# Mutations in an antibody Fv directed at P2-like prophage tail protein X

The target is P2-like prophage tail protein X from Oceanospirillales, and the sequence used may be a single domain of it. The site combines a largely helical surface with the N-terminus and a loop further along the chain, and it presents both acidic and hydrophobic side chains. All structures and binding outcomes here are computed predictions, with no affinity measurements behind them.

Target sequence: MTTVVTSQQGDTVDLICHRYGGTSDDVIAVYALNSGLCILGPVLPLGTRVTLPDFSTTASEQTNDTMLQLWD

Starting Fv: VH: EVQLVESGGGLVQPGGSLRLSCAASGYTFSVNYMNWVRQAPGKGLEWVGRIFPAASSTQYSGKFKGRFTISADTSKNTAYLQMNSLRAEDTAVYYCARLQKRRNGDSAVWGQGTLVTVSS VL: DIQMTQSPSSLSASVGDRVTITCRSSQSLLNDYGINFLEWYQQKPGKAPKLLIYKASNLQSGVPSRFSGSGSGTDFTLTISSLQPEDFATYYCFQYYSSPRTFGQGTKVEIK

Backbone model:
Amino acid sequence: MTTVVTSQQGDTVDLICHRYGGTSDDVIAVYALNSGLCILGPVLPLGTRVTLPDFSTTASEQTNDTMLQLWD
Amino acid sequence: EVQLVESGGGLVQPGGSLRLSCAASGYTFSVNYMNWVRQAPGKGLEWVGRIFPAASSTQYSGKFKGRFTISADTSKNTAYLQMNSLRAEDTAVYYCARLQKRRNGDSAVWGQGTLVTVSS
Amino acid sequence: DIQMTQSPSSLSASVGDRVTITCRSSQSLLNDYGINFLEWYQQKPGKAPKLLIYKASNLQSGVPSRFSGSGSGTDFTLTISSLQPEDFATYYCFQYYSSPRTFGQGTKVEIK
Repeated sequence: MTTVVTSQQGDTVDLICHRYGGTSDDVIAVYALNSGLCILGPVLPLGTRVTLPDFSTTASEQTNDTMLQLWD
Repeated sequence: EVQLVESGGGLVQPGGSLRLSCAASGYTFSVNYMNWVRQAPGKGLEWVGRIFPAASSTQYSGKFKGRFTISADTSKNTAYLQMNSLRAEDTAVYYCARLQKRRNGDSAVWGQGTLVTVSS
Repeated sequence: DIQMTQSPSSLSASVGDRVTITCRSSQSLLNDYGINFLEWYQQKPGKAPKLLIYKASNLQSGVPSRFSGSGSGTDFTLTISSLQPEDFATYYCFQYYSSPRTFGQGTKVEIK
């Protein structure tokens, strides 16, 4: 099962991975899950939806409508 | 139910080659990392490497780099471990495992293991 | 590579004993967001390992509450508060902070 998050101002895929319990090793997997993401450039526009692979995080079960863990 | 089933183990002579298979079911294979872990008789666990099948993205322990290759066939929900130039110290039970599940109720899933014996 | 060192390598204990196993990593497993990339596994002879603890201190679903994990950074502890007959096994710590992922050498818990 996958997790969908929303980018913050100035996010790269690498930063998002680290925020949600991944590492730089996961960046290629994220690009594979999000066709067209690389076209947006290395710094993602604010509010970009990004599907993440399973990381070792305690994030709750998530659907496509789940939000960033900023609310926690 | 998530299941992982390894196969392809057996007896092989030093210098030989062997390909192990890991058939996966009960989850979306292409978008979850698959790991290979081995354990020599009476010894501890040793991570071999992993693959993200959709991207064919692999990482390896440096100990095995150049001799072992991990691959996947998403149409068959199967990961592979190709082992070349085998040595006696490669004798081990080889497990495939989905290790990085973090949601409540999710667990790491391991196969039963397949034995590889490298001996004259 | 991150080296993982467990102590002790083996121990003998009686049912009901409190058992403590330590794991030390050669570098910190704590990221900037407070996540420790450390797991504990139990393995019985002839069986695949079973996950007990993830993120250093979180009890995996279905694991008895007598198991607990603590520590952060480079020093981690698995505790069994009251050892049961089914707990005689080998225990491994595992880091997934960076590649390559590495296990500790294991701690065998035996019946005294």

Binder residues are marked HC (heavy chain) or LC (light chain), and residues without either mark belong to the target. Numbering is sequential along each chain and follows no antibody scheme.

In the starting model, target D25 forms a salt bridge with LC R101 and hydrogen bonds with LC S99 and, through its backbone, HC Q59. Its neighbour D26 forms a salt bridge with HC R50 and a hydrogen bond with HC Y33. HC F52 rests on the hydrophobic target residues A29, L33 and P53, CDR-H3 reaches M1 and D54, and CDR-L1 covers H18, R19 and G21. Each round mutates the running best and is compared with it.

Round 1. HC R103K, in CDR-H3, leaves predicted binding about the same. The arginine lies against target M1, whereas the lysine finds no lasting partner. The pose also shifts, and LC Y96 loses its contact with target S56. Neither contact appears essential at this stage, and the starting design remains the running best.

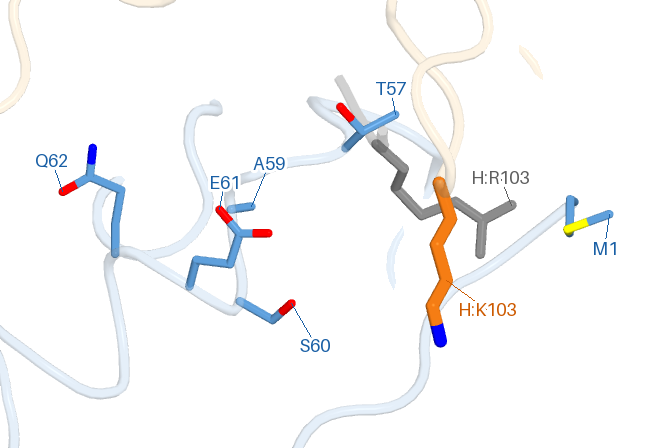
HC R103K is shown with target M1, T57 and A59 to Q62; in the close-ups the old side chain is gray, the new one orange and the target residues blue. In every panel, a dashed line is a polar contact in that particular model; the text counts only contacts that most of the models share.

Round 2. LC Y33D/Y96R gives a large predicted loss and is discarded. Beforehand, LC Y33 in CDR-L1 rests on target H18 and R19, and LC Y96 in CDR-L3 on S56. The mutant cannot be placed reliably on the target, so its contacts are unknown. Exchanging aromatic rings for charged groups probably removes useful packing, even though an aspartate might seem to suit R19, but the mutations cannot be judged separately.

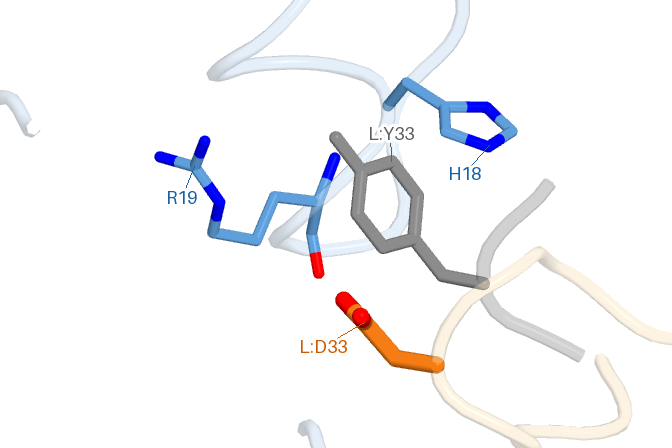
LC Y33D is shown beside target H18 and R19.

Round 3. HC N32I, in CDR-H1, is about level with the running best by the score and is not kept. The asparagine only grazes target M1 and D54, and the isoleucine grazes D54 alone. With so little contact, a hydrophobic side chain seems to have nothing to bury itself against.

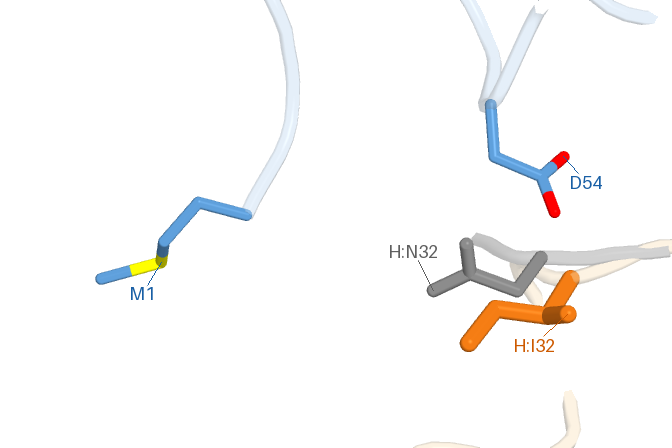
HC N32I is shown with target M1 and D54.

Round 4. With HC A55H/K101N and LC Y96S, the modelled interface deteriorates sharply, and the set is dropped. HC A55 in CDR-H2 originally brushes target I28 and A32, HC K101 in CDR-H3 brushes D54, and LC Y96 sits against S56. No dependable binding mode emerges for the mutant. The histidine may crowd the target helix, or the missing tyrosine may matter. This round and round 2 both remove LC Y96, but neither isolates it.

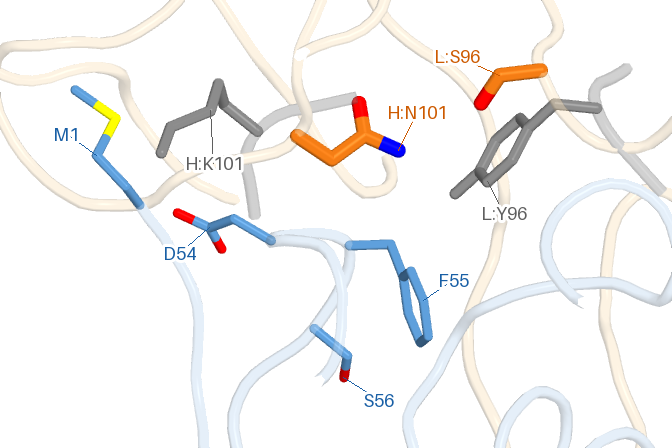
HC K101N and LC Y96S are shown with target M1, D54, F55 and S56.

Round 5. HC Y33N, in CDR-H1, makes predicted binding far weaker. The tyrosine both leans on target D26 and hydrogen-bonds to it, and without it the complex has no well-defined arrangement. Asparagine can also donate a hydrogen bond, but it probably lacks the reach and the flat surface needed here. Because the mutation stands alone, it points directly to the importance of HC Y33, which is retained.

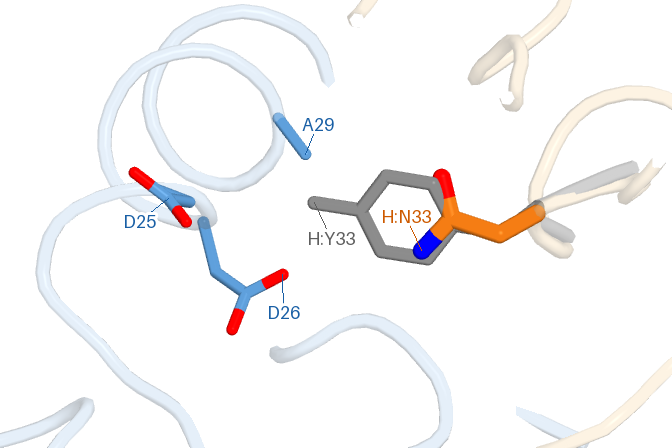
HC Y33N is shown with target D25, D26 and A29.

Round 6. HC R102E, a charge reversal in CDR-H3, brings no appreciable predicted gain or loss. The arginine lies against target D54, and the glutamate places a negative charge near that same aspartate. The contacts do not explain why the expected repulsion costs so little, although exposure to solvent could soften it. The mutation is not carried forward.

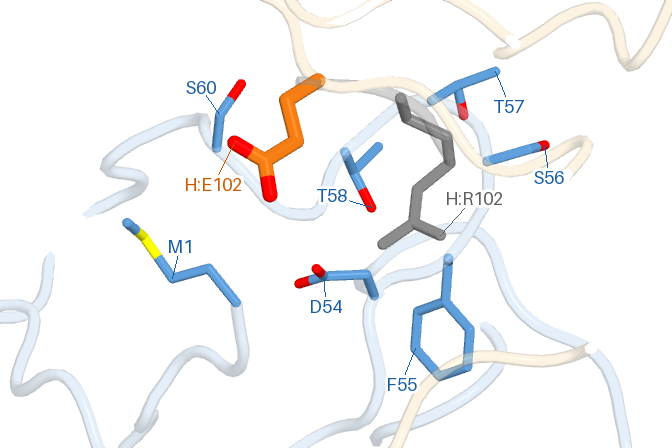
HC R102E is shown with target M1, D54 to T58 and S60.

Round 7. LC S99D, in CDR-L3, is inferior by the score. The serine hydrogen-bonds to target D25, while the mutant yields no trustworthy placement. Aspartate normally cannot donate that bond and would face another carboxylate. In contrast to round 6, the new charge lies beside a residue held in a network of polar contacts, which may explain the penalty. The starting design is still the running best.

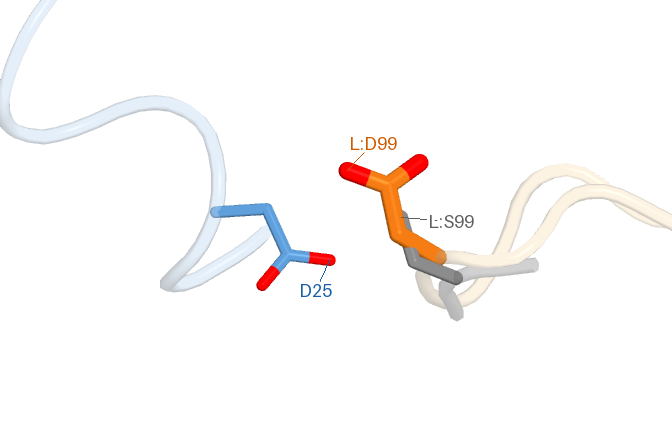
LC S99D is shown next to target D25.

Round 8. HC A54L, in CDR-H2, makes predicted binding stronger. The alanine has no consistent contact with the target, but the leucine reaches A32 on the helix that HC F52 already touches. The longer aliphatic side chain probably extends this hydrophobic patch. The mutant becomes the running best.

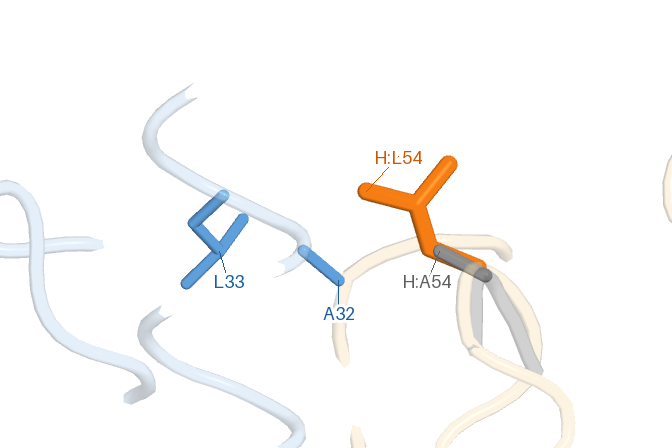
HC A54L is shown with target A32 and L33.

Round 9. HC N32S/R102H yields a predicted gain, and both mutations are carried forward. At HC position 32, serine skims target M1 and D54 just as asparagine does. In the running best, HC R102 touches M1 and D54 and forms a salt bridge with the latter, whereas the histidine keeps only M1. Elsewhere, HC R98 takes up a salt bridge with D54, and HC Y33 gains contact with target P53. The benefit may come from this rearrangement, and it cannot be assigned to either mutation alone.

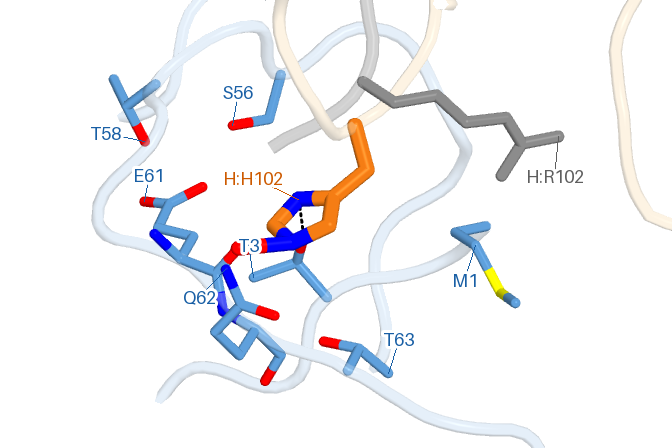
HC R102H is shown, with the old binder laid onto the new pose, among target residues including M1, T3, S56 and T58.

Round 10. HC R50G/R103L with LC K55G produces a predicted loss and is set aside. The glycines remove the salt bridge from HC R50 in CDR-H2 to target D26 and the contact from LC K55 in CDR-L2 to T57. HC L103 meets target T3 and T57, where the arginine has no steady partner. HC H102 gains packing and a hydrogen bond with D54, but HC R98 loses its salt bridge to it. The new contacts seem not to repay the lost charge pairs, and the glycines may also loosen their loops.

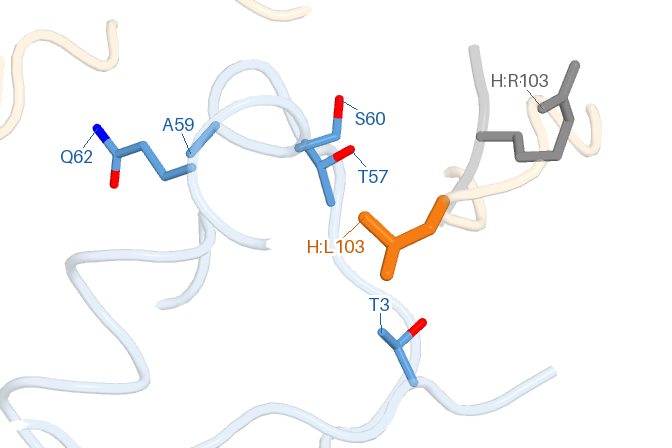
HC R103L is shown with target T3, T57, A59, S60 and Q62.

Round 11. HC K101N with LC Y97L is superior by the score and becomes the running best. HC K101 lightly touches target M1, D54 and T57, and the asparagine keeps only the light touch on D54. In CDR-L3, tyrosine and leucine are equally marginal to target T23. These contacts do not account for the gain. HC K101N is also part of the losing set in round 4, which shows that a poor combination need not rule out each of its members.

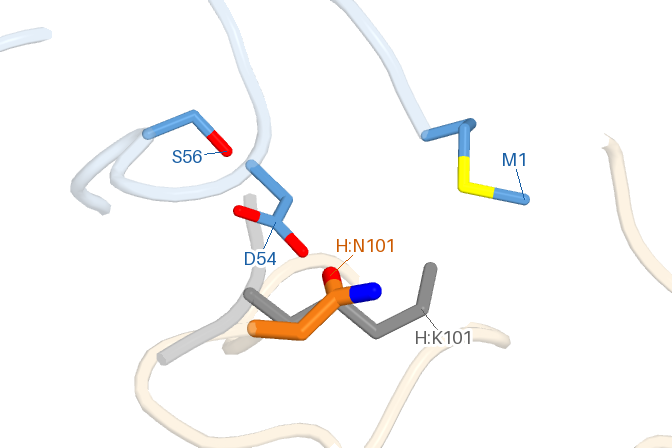
HC K101N is shown with target M1, D54 and S56.

Round 12. HC L54W leaves predicted binding much weaker, so the leucine stays. By now the leucine covers both target A32 and L33. Tryptophan keeps A32 and hydrogen-bonds to its backbone, but it gives up L33. Further away, HC S57 loses its packing against target I28 and HC Q59 against D25, although LC S99 gains a backbone hydrogen bond with D25. The bulky indole probably displaces CDR-H2 from the helix. Together with round 8, this suggests a size optimum, with alanine too short and tryptophan too large.

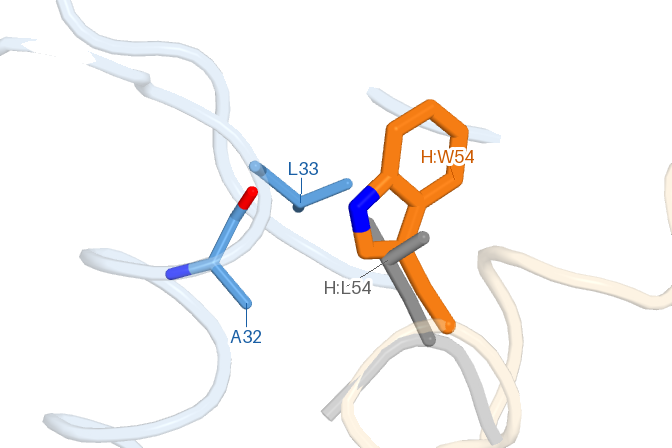
HC L54W is shown with target A32 and L33.

Round 13. HC V31E/D106G/S107T is essentially neutral by the score and is not adopted. In CDR-H1, glutamate lies against target T2 and L33 as valine does, presumably through its methylene groups. HC positions 106 and 107 in CDR-H3 make no sustained contact before or after. HC N101 and HC R103 both settle against target D54, the arginine with a salt bridge, yet these added contacts bring no net benefit.

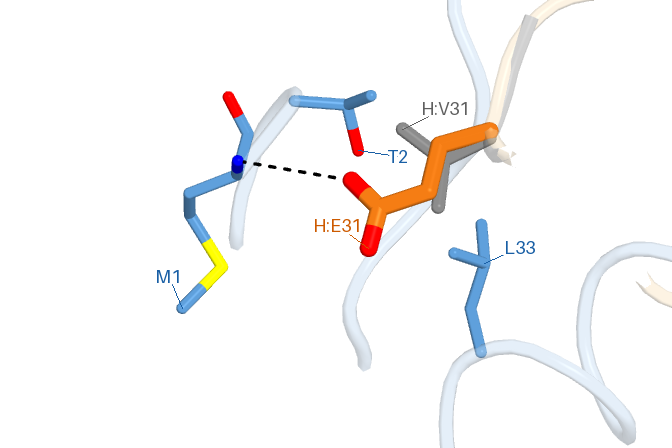
HC V31E is shown with target M1, T2 and L33.

Round 14. With HC V31E/S57E and LC Y33F, the modelled interface improves, and all three mutations are kept. HC E31 preserves the contacts with target T2 and L33, and HC E57 in CDR-H2 preserves that with I28. LC F33 holds H18 and R19 and adds L15, so a ring without the hydroxyl may suit this partly hydrophobic surface better. In addition, HC R50 gains a hydrogen bond to the backbone of target D25, HC Q59 gains one to D25, and HC H102 comes against S56. The share due to each mutation is unresolved.

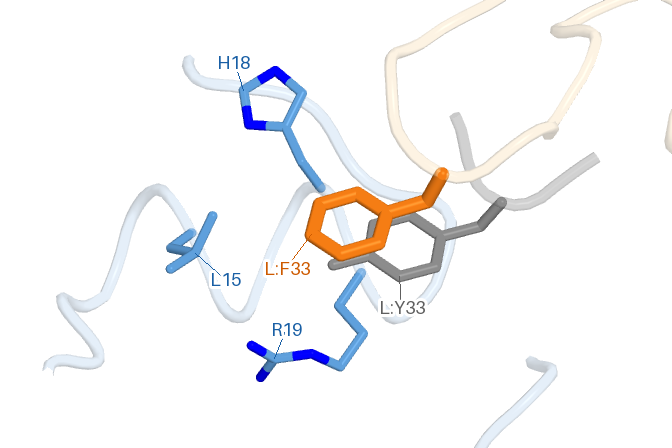
LC Y33F is shown with target L15, H18 and R19.

Round 15. HC E31S/H102E with LC F37L is far inferior by the score and is rejected. HC S31 only skims target T2, L33 and D54, where the glutamate rests on the first two. HC E102 gives up the histidine's contact with S56 and scarcely reaches T57. In CDR-L1, LC F37 spans G21, G22 and T23, but leucine covers only G21. HC S32 also loses a hydrogen bond to D54 and HC R103 its packing against M1, while HC Y33 gains a backbone hydrogen bond with D54. Reduced packing at all three positions is a plausible cause. Glutamate at HC position 102 is tolerated in round 6, though in a different background, so its charge cannot simply be blamed.

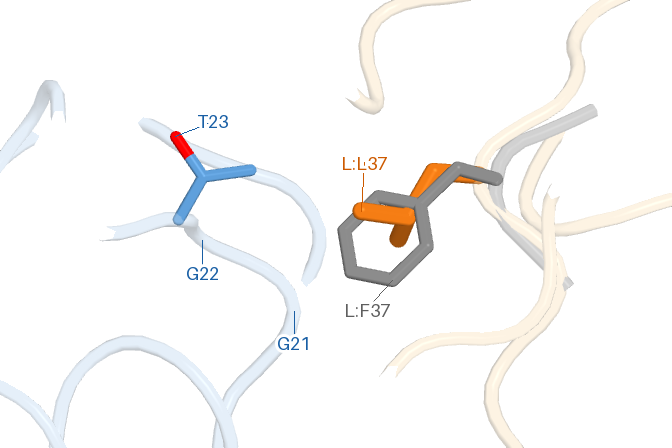
LC F37L is shown with target G21, G22 and T23.

The best design overall is that of round 14. It carries HC V31E/N32S/A54L/S57E/K101N/R102H and LC Y33F/Y97L. Its predicted binding is far stronger than that of the start, and its interface is modelled with confidence.

Final Fv: VH: EVQLVESGGGLVQPGGSLRLSCAASGYTFSESYMNWVRQAPGKGLEWVGRIFPLASETQYSGKFKGRFTISADTSKNTAYLQMNSLRAEDTAVYYCARLQNHRNGDSAVWGQGTLVTVSS VL: DIQMTQSPSSLSASVGDRVTITCRSSQSLLNDFGINFLEWYQQKPGKAPKLLIYKASNLQSGVPSRFSGSGSGTDFTLTISSLQPEDFATYYCFQYLSSPRTFGQGTKVEIK

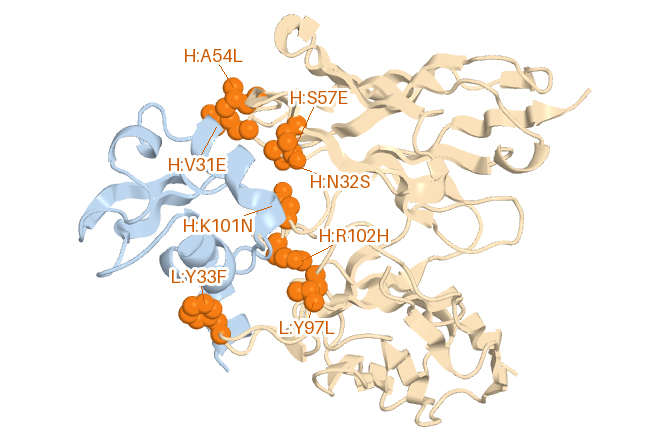
The whole final complex is shown with the target in pale blue, the binder in pale orange and the side chains that differ from the start as orange spheres.

Against this target, the predictions favor a binder that surrounds D25 and D26 with positive charges and hydrogen-bond donors. LC R101 and HC R50 supply the salt bridges, and HC Q59 and HC Y33 add hydrogen bonds, with the tyrosine having the most direct support. The adjoining hydrophobic face, A29, A32 and L33, is matched by the ring of HC F52 and a medium-sized aliphatic side chain at HC position 54.

The favored design also lays aromatic rings over target L15, H18 and R19 (LC F33) and over G21 to T23 (LC F37). It meets D54 with HC S32, HC R98, HC N101 and HC R103, and S56 with HC H102, LC K55 and LC Y96. These preferences are less certain, because they rest on modelled contacts and combined mutations.

The predictions disfavor an aspartate facing D25 at LC position 99, asparagine in place of HC Y33, and a side chain as large as tryptophan at HC position 54. They also disfavor combinations that remove HC R50 or strip the rings from LC positions 33, 37 or 96. Single mutations at HC positions 32, 102 and 103 change little in the starting design, so there appears to be more freedom near M1 and D54 than around D25 and D26.